Round-by-round notes on a minibinder for a DUF1845 domain-containing protein

The starting design is a 63-residue, three-helix minibinder, docked against a DUF1845 domain-containing protein from Enterobacterales.

Target sequence: MERTTINFRINDDALLAQFNHAMAKEQKKYKFATDGIRTIKDLEIIFTASKIKNFRDNEHYLIASLAQKQSPLILNALNELKDKFEKIYQEERNITGQIIFFKKILEQVEYHDKTQDIDVLISPHVMLFINITALADNIIKQLRVQYLNGSIDETTLLIKRNKILKQYAALREKLHEMKQERKKLFKKVKDNL
Starting design: NKRKRFIKAVVSLLSAEAGYSSGKKKKKKKKAISRFKKILENGNFSQKTLYKLIDRLFKVVSS

Folding the sequences together gives this model.
Amino acid sequence: MERTTINFRINDDALLAQFNHAMAKEQKKYKFATDGIRTIKDLEIIFTASKIKNFRDNEHYLIASLAQKQSPLILNALNELKDKFEKIYQEERNITGQIIFFKKILEQVEYHDKTQDIDVLISPHVMLFINITALADNIIKQLRVQYLNGSIDETTLLIKRNKILKQYAALREKLHEMKQERKKLFKKVKDNL
Amino acid sequence: NKRKRFIKAVVSLLSAEAGYSSGKKKKKKKKAISRFKKILENGNFSQKTLYKLIDRLFKVVSS
Repeated sequence: MERTTINFRINDDALLAQFNHAMAKEQKKYKFATDGIRTIKDLEIIFTASKIKNFRDNEHYLIASLAQKQSPLILNALNELKDKFEKIYQEERNITGQIIFFKKILEQVEYHDKTQDIDVLISPHVMLFINITALADNIIKQLRVQYLNGSIDETTLLIKRNKILKQYAALREKLHEMKQERKKLFKKVKDNL
Repeated sequence: NKRKRFIKAVVSLLSAEAGYSSGKKKKKKKKAISRFKKILENGNFSQKTLYKLIDRLFKVVSS
């Protein structure tokens, strides 16, 4: 299993705060229990544990078994949002593509991109989540170009942006709830091991 | 007796999972769990075989 360092760019400050608390502007503590970095680590654990074929003991077996159960459910949730964001991105990109000065406006928007290096295990779960994060940011970039071009007003930008941010947060919360479910199940049975 | 406690723990998890189904599906899943519990408790097989049998039961209950 291979690890790599990804140079990852995020433009939107609210999305950045959801993805990496350490890069959140100011001490505005995010209202969520976890961030995207922790989500990636949890997804790495699920992928790795789901591939275990030789078990040291009953506890090791249960960890692997619960990961195998959750892995396809997690992939389904990830693919569902990825497909939804891909559709939204194409719709917004088609609108942006009609803007005569879109390239110049996009350059101004992208000047404020924030970059970070993240160390990840290359796996379907992690790469899908990273792609979803990138899609969310790219959709919001299209909306910012449209706003700066005068194609939409600020209220429309904020409503559409918040809808994207809300769906991204809902995915992270669902993945967190699935982790908590594994922990609760483990606690219930650990007394009987 | 670690094996018996482990089998009880696994049956408990699978019974909870079966409870998310309804109707005929739920009944089939609970029957499968009951049969496998008997096999697992009364069988004389390796730990590796025990895990394989439990994997089969997980597949039945999750389908």

In the starting model, helices 1 and 3 of the binder hold the target, while helix 2 makes no listed contact. On helix 1, R5 lies against the target's N192 and hydrogen-bonds to the backbone of L193. F6 sits among the target's N58, Y61, L62 and L193. A9 rests on V189, L13 covers L185 and V189, and E17 forms a salt bridge with K69. On helix 3, Y51 lies against the target's F55 and Y61 and hydrogen-bonds to N58 and to the backbone of D57 and N58. Around it, Q47 hydrogen-bonds to N58, I54 covers Y61, and D55 both touches Y61 and hydrogen-bonds to it. The target surface is therefore mixed: greasy patches from L62, L66, L185 and V189, with polar N58, S65 and N192 and positively charged K69 and K188 around them.

All the structures and binding outcomes here are computer estimates based on predicted interfaces; nobody has measured them in the lab.

1. Round 1 makes two edits on helix 1, R5→L and E17→Y. The pair comes out behind the starting design in the prediction, so neither edit is carried forward. Before the change, R5 touches the target's N192 and hydrogen-bonds to the backbone of L193, while E17 pairs its negative charge with K69. The model gives no reliable placement for the edited binder, so its new contacts are unknown. A likely reason for the loss is that leucine cannot replace arginine's hydrogen bond and tyrosine cannot replace glutamate's charge, but the round doesn't show which edit matters more.

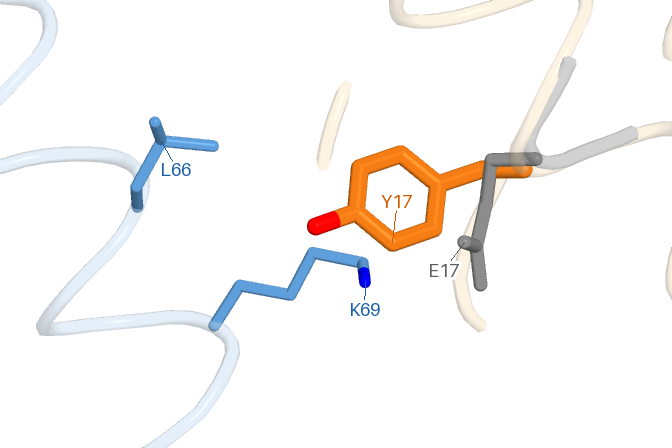
E17→Y laid onto the earlier design's pose, with the old side chain in gray, the new one in orange and the target's L66 and K69 in blue. Here and below, any dashes link polar atoms that lie close in one sampled model; the text goes by what most predictions agree on, which may be fewer bonds.

2. Round 2 pairs S12→I on helix 1 with F58→L on helix 3. The modelled interface improves by a large margin, and both edits are carried forward. S12 has no steady contact with the target, whereas I12 reaches V189 and N192. At position 58 the change is small: phenylalanine grazes the target's Y61 and S65, and leucine grazes only S65. Nearby, the binder's L13 picks up L66 but loses V189, A16 gains L185, and Y51 gives up its hydrogen bond to the backbone of N58. The gain probably owes something to a greasy side chain meeting V189 where a small polar one met nothing, though F58→L came along and its share is unknown.

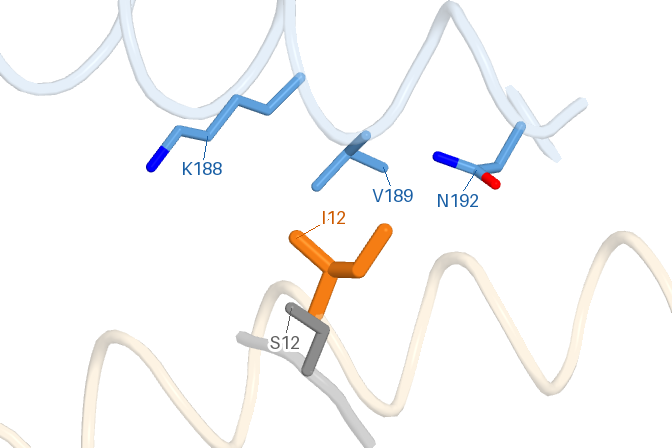
S12→I beside the target's K188, V189 and N192.

3. Round 3 tries A9→V on helix 1 together with I54→W on helix 3. This version is a far poorer predicted binder than the best design so far, which stays as it was. A9 lies against the target's V189 and L193, and I54 covers Y61. With both residues enlarged, the model no longer settles on a trustworthy pose. Both edits add bulk at places already in contact with the target, so crowding is a reasonable suspicion, but the two can't be separated here.

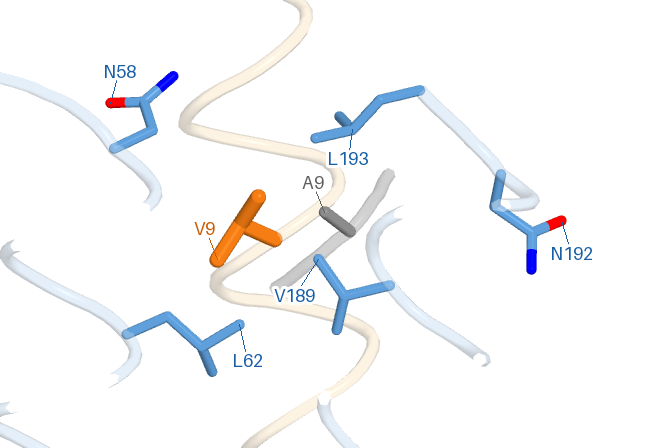
A9→V beside the target's N58, L62, V189, N192 and L193.

4. Round 4 combines Y20→R, near the end of helix 1, with L58→Q on helix 3. Predicted binding is about level with the best design so far, and the edits are not kept. Y20 only skims the target's E181, while R20 forms a salt bridge with it. L58 lightly touches S65, while Q58 hydrogen-bonds to it. The binder's L13 also regains V189. On paper these are all added contacts, yet the prediction hardly moves. One possible reason is that the new polar contacts cost about as much as they return, since charged and polar groups must give up water to form them.

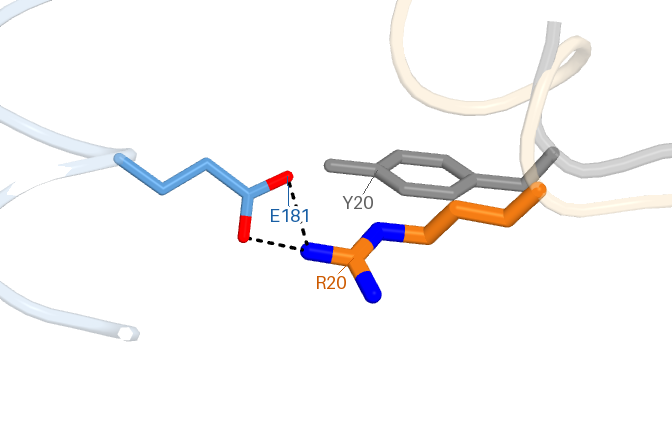
Y20→R beside the target's E181.

5. Round 5 edits F6→L on helix 1 and I54→V on helix 3. The pair is predicted to diminish binding severely, so the best design so far is unchanged. F6 fills a space lined by the target's N58, Y61, L62 and L193, and I54 covers Y61. The edited binder has no dependable pose from which to read contacts. Both replacements are still greasy but smaller, and leucine also lacks the aromatic ring, so lost contact area is the likely problem. How the blame divides between them is open.

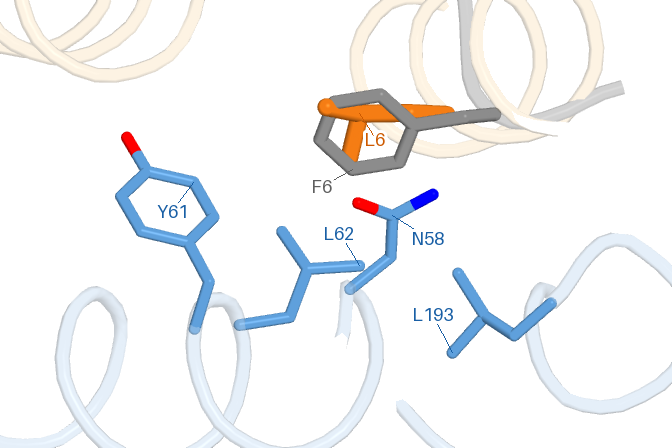
F6→L beside the target's N58, Y61, L62 and L193.

6. Round 6 makes a single edit on helix 3, K59→D. It comes out ahead in the prediction, and D59 is carried forward. K59 has no steady contact with the target. D59 forms a salt bridge with the target's K69. The binder's A9 also gains N192, while L13 loses L66. The simplest explanation is charge: lysine places a positive group near another positive group, and aspartate places a negative one there instead.

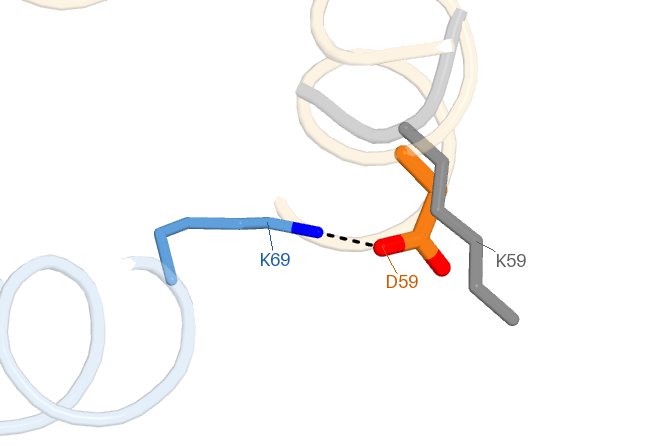
K59→D beside the target's K69.

7. Round 7 changes only A9→Q, in the middle of the helix 1 contact face. The modelled interface deteriorates sharply, and A9 stays. Alanine sits here against the target's V189, N192 and L193. With glutamine in its place, the model can't position the binder with confidence. Glutamine is both longer and more polar than alanine, and either property could be hard to fit at a close, partly greasy contact. Because this edit stands alone, the predicted loss belongs to it.

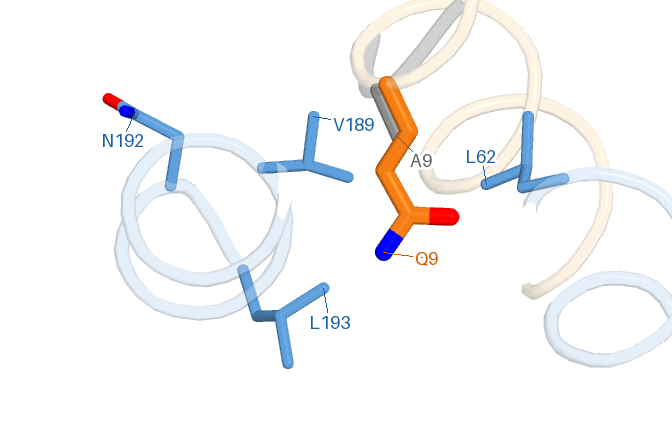
A9→Q beside the target's L62, V189, N192 and L193.

8. Round 8 replaces a charged residue on helix 1 with an aromatic one, E17→F. There is a predicted gain, and F17 is carried forward. In the best design so far, E17 no longer holds a steady contact with the target; D59 is now the residue paired with K69. F17 lies against the target's L66 and K69, and the binder's K8 gains a hydrogen bond to N192. The gain plausibly comes from a broad greasy ring covering L66 and the carbon chain of K69, where glutamate was contributing little.

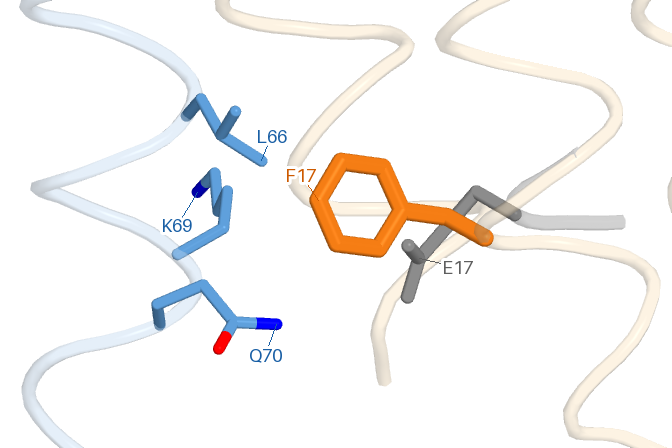
E17→F beside the target's L66, K69 and Q70.

9. Round 9 is another single edit on helix 1, F6→W. It falls far behind the best design so far in the prediction and is dropped. F6 contacts the target's N58, Y61, L62 and L193. Once tryptophan is there, no pose can be relied on. Tryptophan is aromatic too, so the ring alone is not enough; its larger size is the likelier difficulty.

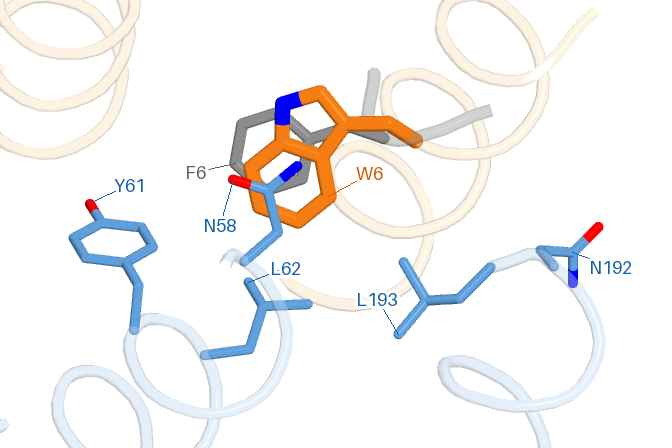
F6→W beside the target's N58, Y61, L62, N192 and L193.

10. Round 10 moves to helix 2 with K28→R and F36→L. The result is a poorer predicted binder, so the best design so far remains in place. Neither residue has a steady contact with the target before the change, and neither gains one after it. The contacts therefore don't explain the loss, and the round can't say which edit is responsible.

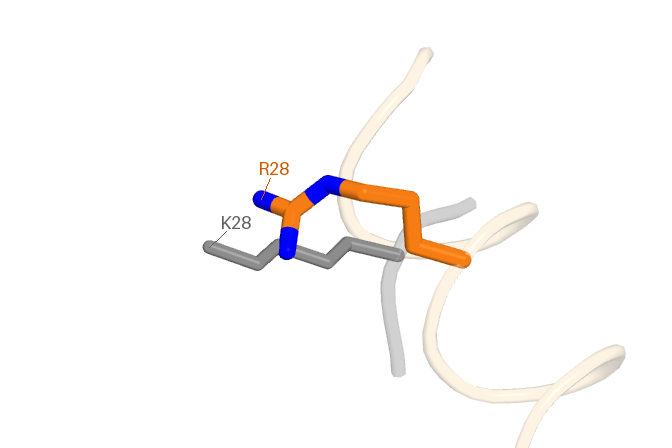
K28→R, with no target residue close enough to be drawn.

11. Round 11 pairs R5→A on helix 1 with Y51→V on helix 3. A large predicted loss follows, and both original residues stay. R5 touches the target's N192 and L193 and hydrogen-bonds to the backbone of L193. Y51 lies against F55 and Y61, its side chain hydrogen-bonds to N58, and its own backbone hydrogen-bonds to Y61. The edited complex has no pose worth reading closely. Alanine and valine can make neither side-chain hydrogen bond and offer less surface, which fits the result without showing which position matters more.

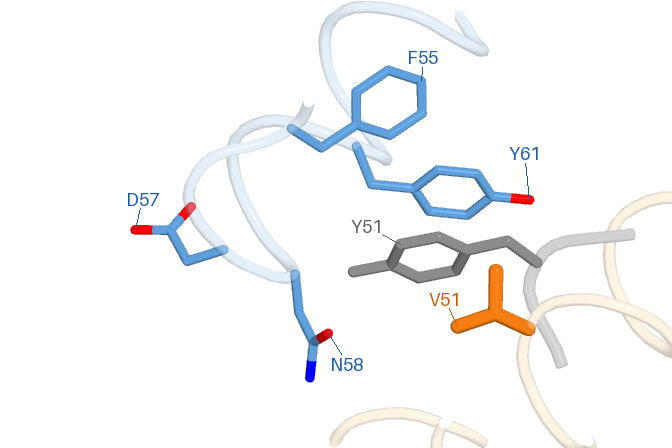
Y51→V beside the target's F55, D57, N58 and Y61.

12. Round 12 edits two neighbors on helix 1, I12→V and L13→Y. Together they make a better predicted binder, and both are carried forward. I12 touches the target's K188, V189 and N192; V12 keeps the first two. The bigger change is next door. L13 reaches only L185, while Y13 spreads over L62, S65, L66, L185 and V189 and hydrogen-bonds to S65 and to the backbone of L66. Elsewhere, the binder's Y51 gains a hydrogen bond to the backbone of D57 and S62 gains one to K69, while K8 loses its bond to N192 and F17 loses L66. The wider reach of tyrosine is the likely source of the gain, though I12→V was changed at the same time.

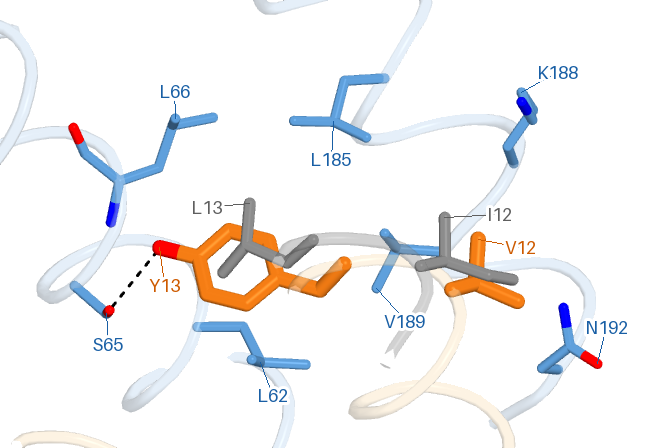
I12→V and L13→Y beside the target's L62, S65, L66, L185, K188, V189 and N192.

13. Round 13 places lysine at two contact positions, V12→K on helix 1 and Y51→K on helix 3. Predicted binding drops steeply, and neither lysine is kept. V12 lies against the target's K188 and V189. Y51 contacts F55 and Y61, with side-chain hydrogen bonds to N58 and the backbone of D57 and a backbone hydrogen bond to Y61. The model can't place the double variant with any certainty. A lysine at 12 would bring positive charge toward the target's K188, and one at 51 would remove an aromatic ring; either could hurt, and the round can't apportion the loss.

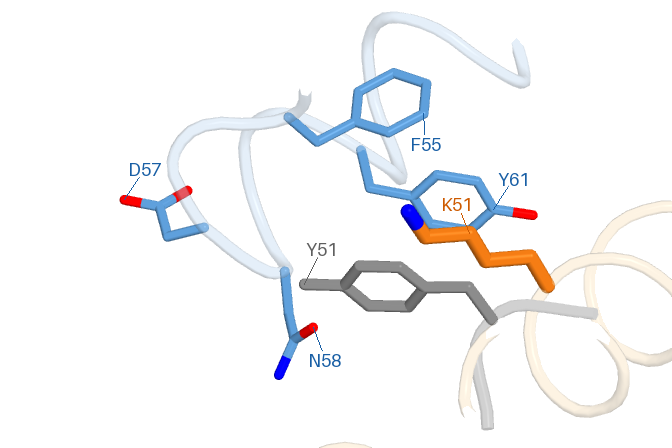
Y51→K beside the target's F55, D57, N58 and Y61.

14. Round 14 sets leucine at both neighboring positions on helix 1, V12→L and Y13→L. The pair is predicted to weaken binding, so V12 and Y13 stay. L12 keeps the target's K188 but loses V189. L13 keeps only L185, giving up L62, S65, L66 and V189 along with both hydrogen bonds. The binder's F17 regains L66, while S62 loses its hydrogen bond to K69. Leucine is smaller than tyrosine and has no hydroxyl, which agrees with the shrunken contact at 13, though the change at 12 may contribute.

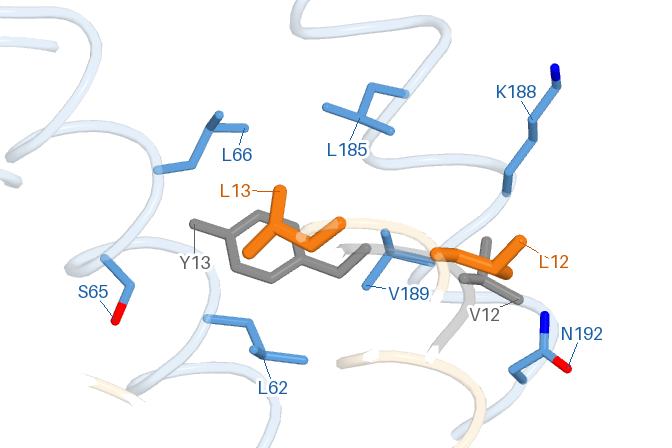
V12→L and Y13→L beside the target's L62, S65, L66, L185, K188, V189 and N192.

15. Round 15 isolates the hydroxyl at position 13 with Y13→F. The prediction is essentially unchanged, and Y13 is retained. F13 still covers the target's L62, S65, L66, L185 and V189 and adds F186, but it can't make tyrosine's hydrogen bonds to S65 and the backbone of L66. The binder's F17 regains L66, A9 and V12 both lose V189, and Y51 loses its bond to the backbone of D57. This suggests that the aromatic ring does most of the work at 13 and that the hydroxyl adds little to the computed result.

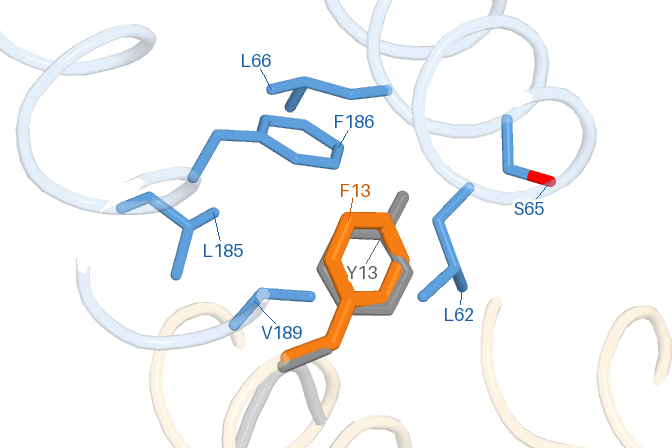
Y13→F beside the target's L62, S65, L66, L185, F186 and V189.

16. Round 16 removes two aromatic rings from helix 1 with Y13→L and F17→M. The double edit is a much poorer predicted binder, and the best design so far stands. L13 again touches only the target's L185. F17 rests on K69, whereas M17 makes just glancing contact with L66 and K69. The binder's R5 gains a hydrogen bond to the backbone of L193, and the backbone of D55 gains one to Y61, but Y51 loses the backbone of D57 and S62 loses K69. Losing both flat, broad rings probably leaves this end of the interface thinly covered, with the share of each edit unresolved.

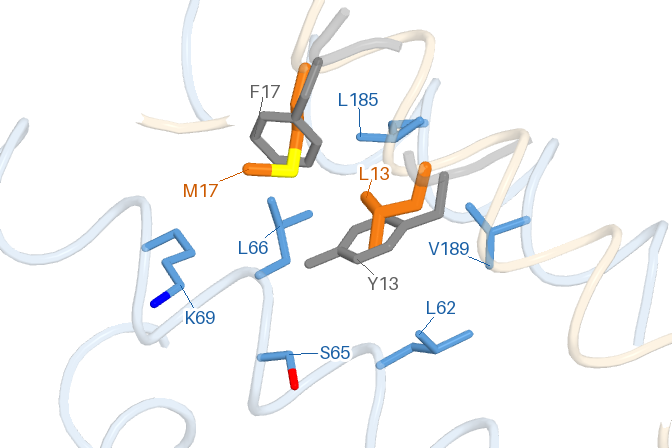
Y13→L and F17→M beside the target's L62, S65, L66, K69, L185 and V189.

17. Round 17 combines R5→K on helix 1 with Y51→L on helix 3. It comes out well behind in the prediction, so R5 and Y51 remain. R5 now lies against the target's L193, and Y51 holds the same contacts with F55, D57, N58 and Y61 as before. The edited pair yields no pose firm enough to interpret. Lysine preserves the positive charge at 5, while leucine at 51 lacks both ring and hydroxyl, so the change at 51 is the more drastic one chemically; that is a suspicion, not a separated result.

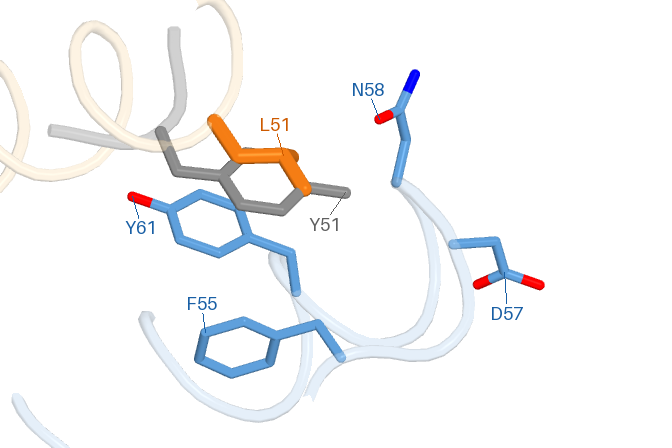
Y51→L beside the target's F55, D57, N58 and Y61.

18. Round 18 tests K2→F at the start of helix 1 with Y51→F on helix 3. Binding is predicted to suffer badly, and neither edit is kept. K2 has no steady contact with the target. Y51 uses its side chain to hydrogen-bond to N58 and the backbone of D57 while lying against F55 and Y61. No convincing arrangement emerges for the edited binder. Phenylalanine keeps the ring but can't make those side-chain hydrogen bonds, so the missing hydroxyl may matter here, although a new greasy residue at 2 could also play a part.

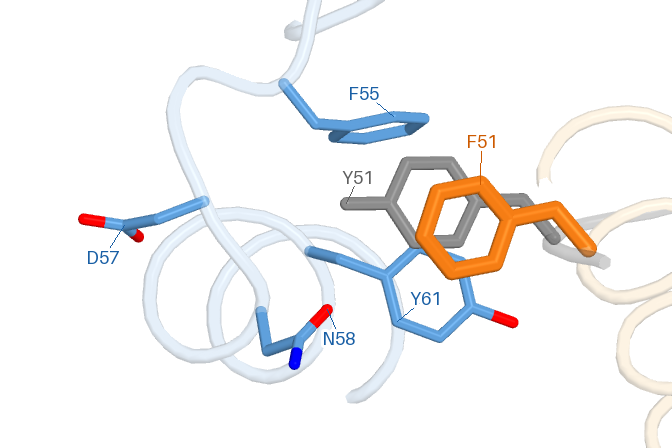
Y51→F beside the target's F55, D57, N58 and Y61.

The overall best is the design carried out of round 12, which is predicted to bind far better than the starting one. It differs from the start by S12→V, L13→Y, E17→F, F58→L and K59→D.

Final design: NKRKRFIKAVVVYLSAFAGYSSGKKKKKKKKAISRFKKILENGNFSQKTLYKLIDRLLDVVSS

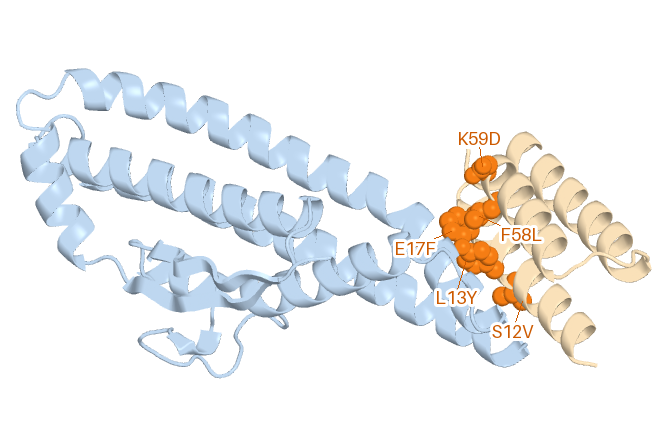
The whole final complex, with the target in pale blue, the binder in pale orange and the side chains that differ from the start as orange spheres.

What does this target want from a binder? Along helix 1, the predictions favor a greasy, partly aromatic face. Position 6 wants phenylalanine: tryptophan alone fares far worse, and leucine does too, though alongside another edit. Position 9 wants something as small as alanine, since glutamine alone is heavily penalized and valine fails in a pair. Position 12 suits valine or isoleucine against the target's V189; leucine and lysine both sit in losing pairs. Position 13 wants an aromatic ring over L62, L66 and L185, with tyrosine and phenylalanine about equal. Position 17 favors phenylalanine against L66 and K69 once D59 is there to pair with K69.

On helix 3, the safest choice is to keep Y51, whose ring meets F55 and Y61 and whose hydroxyl suits N58 and D57. Every replacement tried there goes with a large predicted loss, but always beside a second edit. The same doubt applies to R5 next to L193 and to I54 on Y61, which are best left alone. Position 59 wants a negative charge facing K69. Position 58 looks more forgiving, as leucine and glutamine score alike in the one paired comparison.

The things to avoid are extra bulk at 6 or 9, lost aromatic rings at 13 and 17, and lysine at the 12 and 51 contacts. Two further cautions follow from these rounds. New polar contacts at the rim, like those at 20 and 58, need not raise predicted binding, and edits far from the target, like those on helix 2, can still lower it.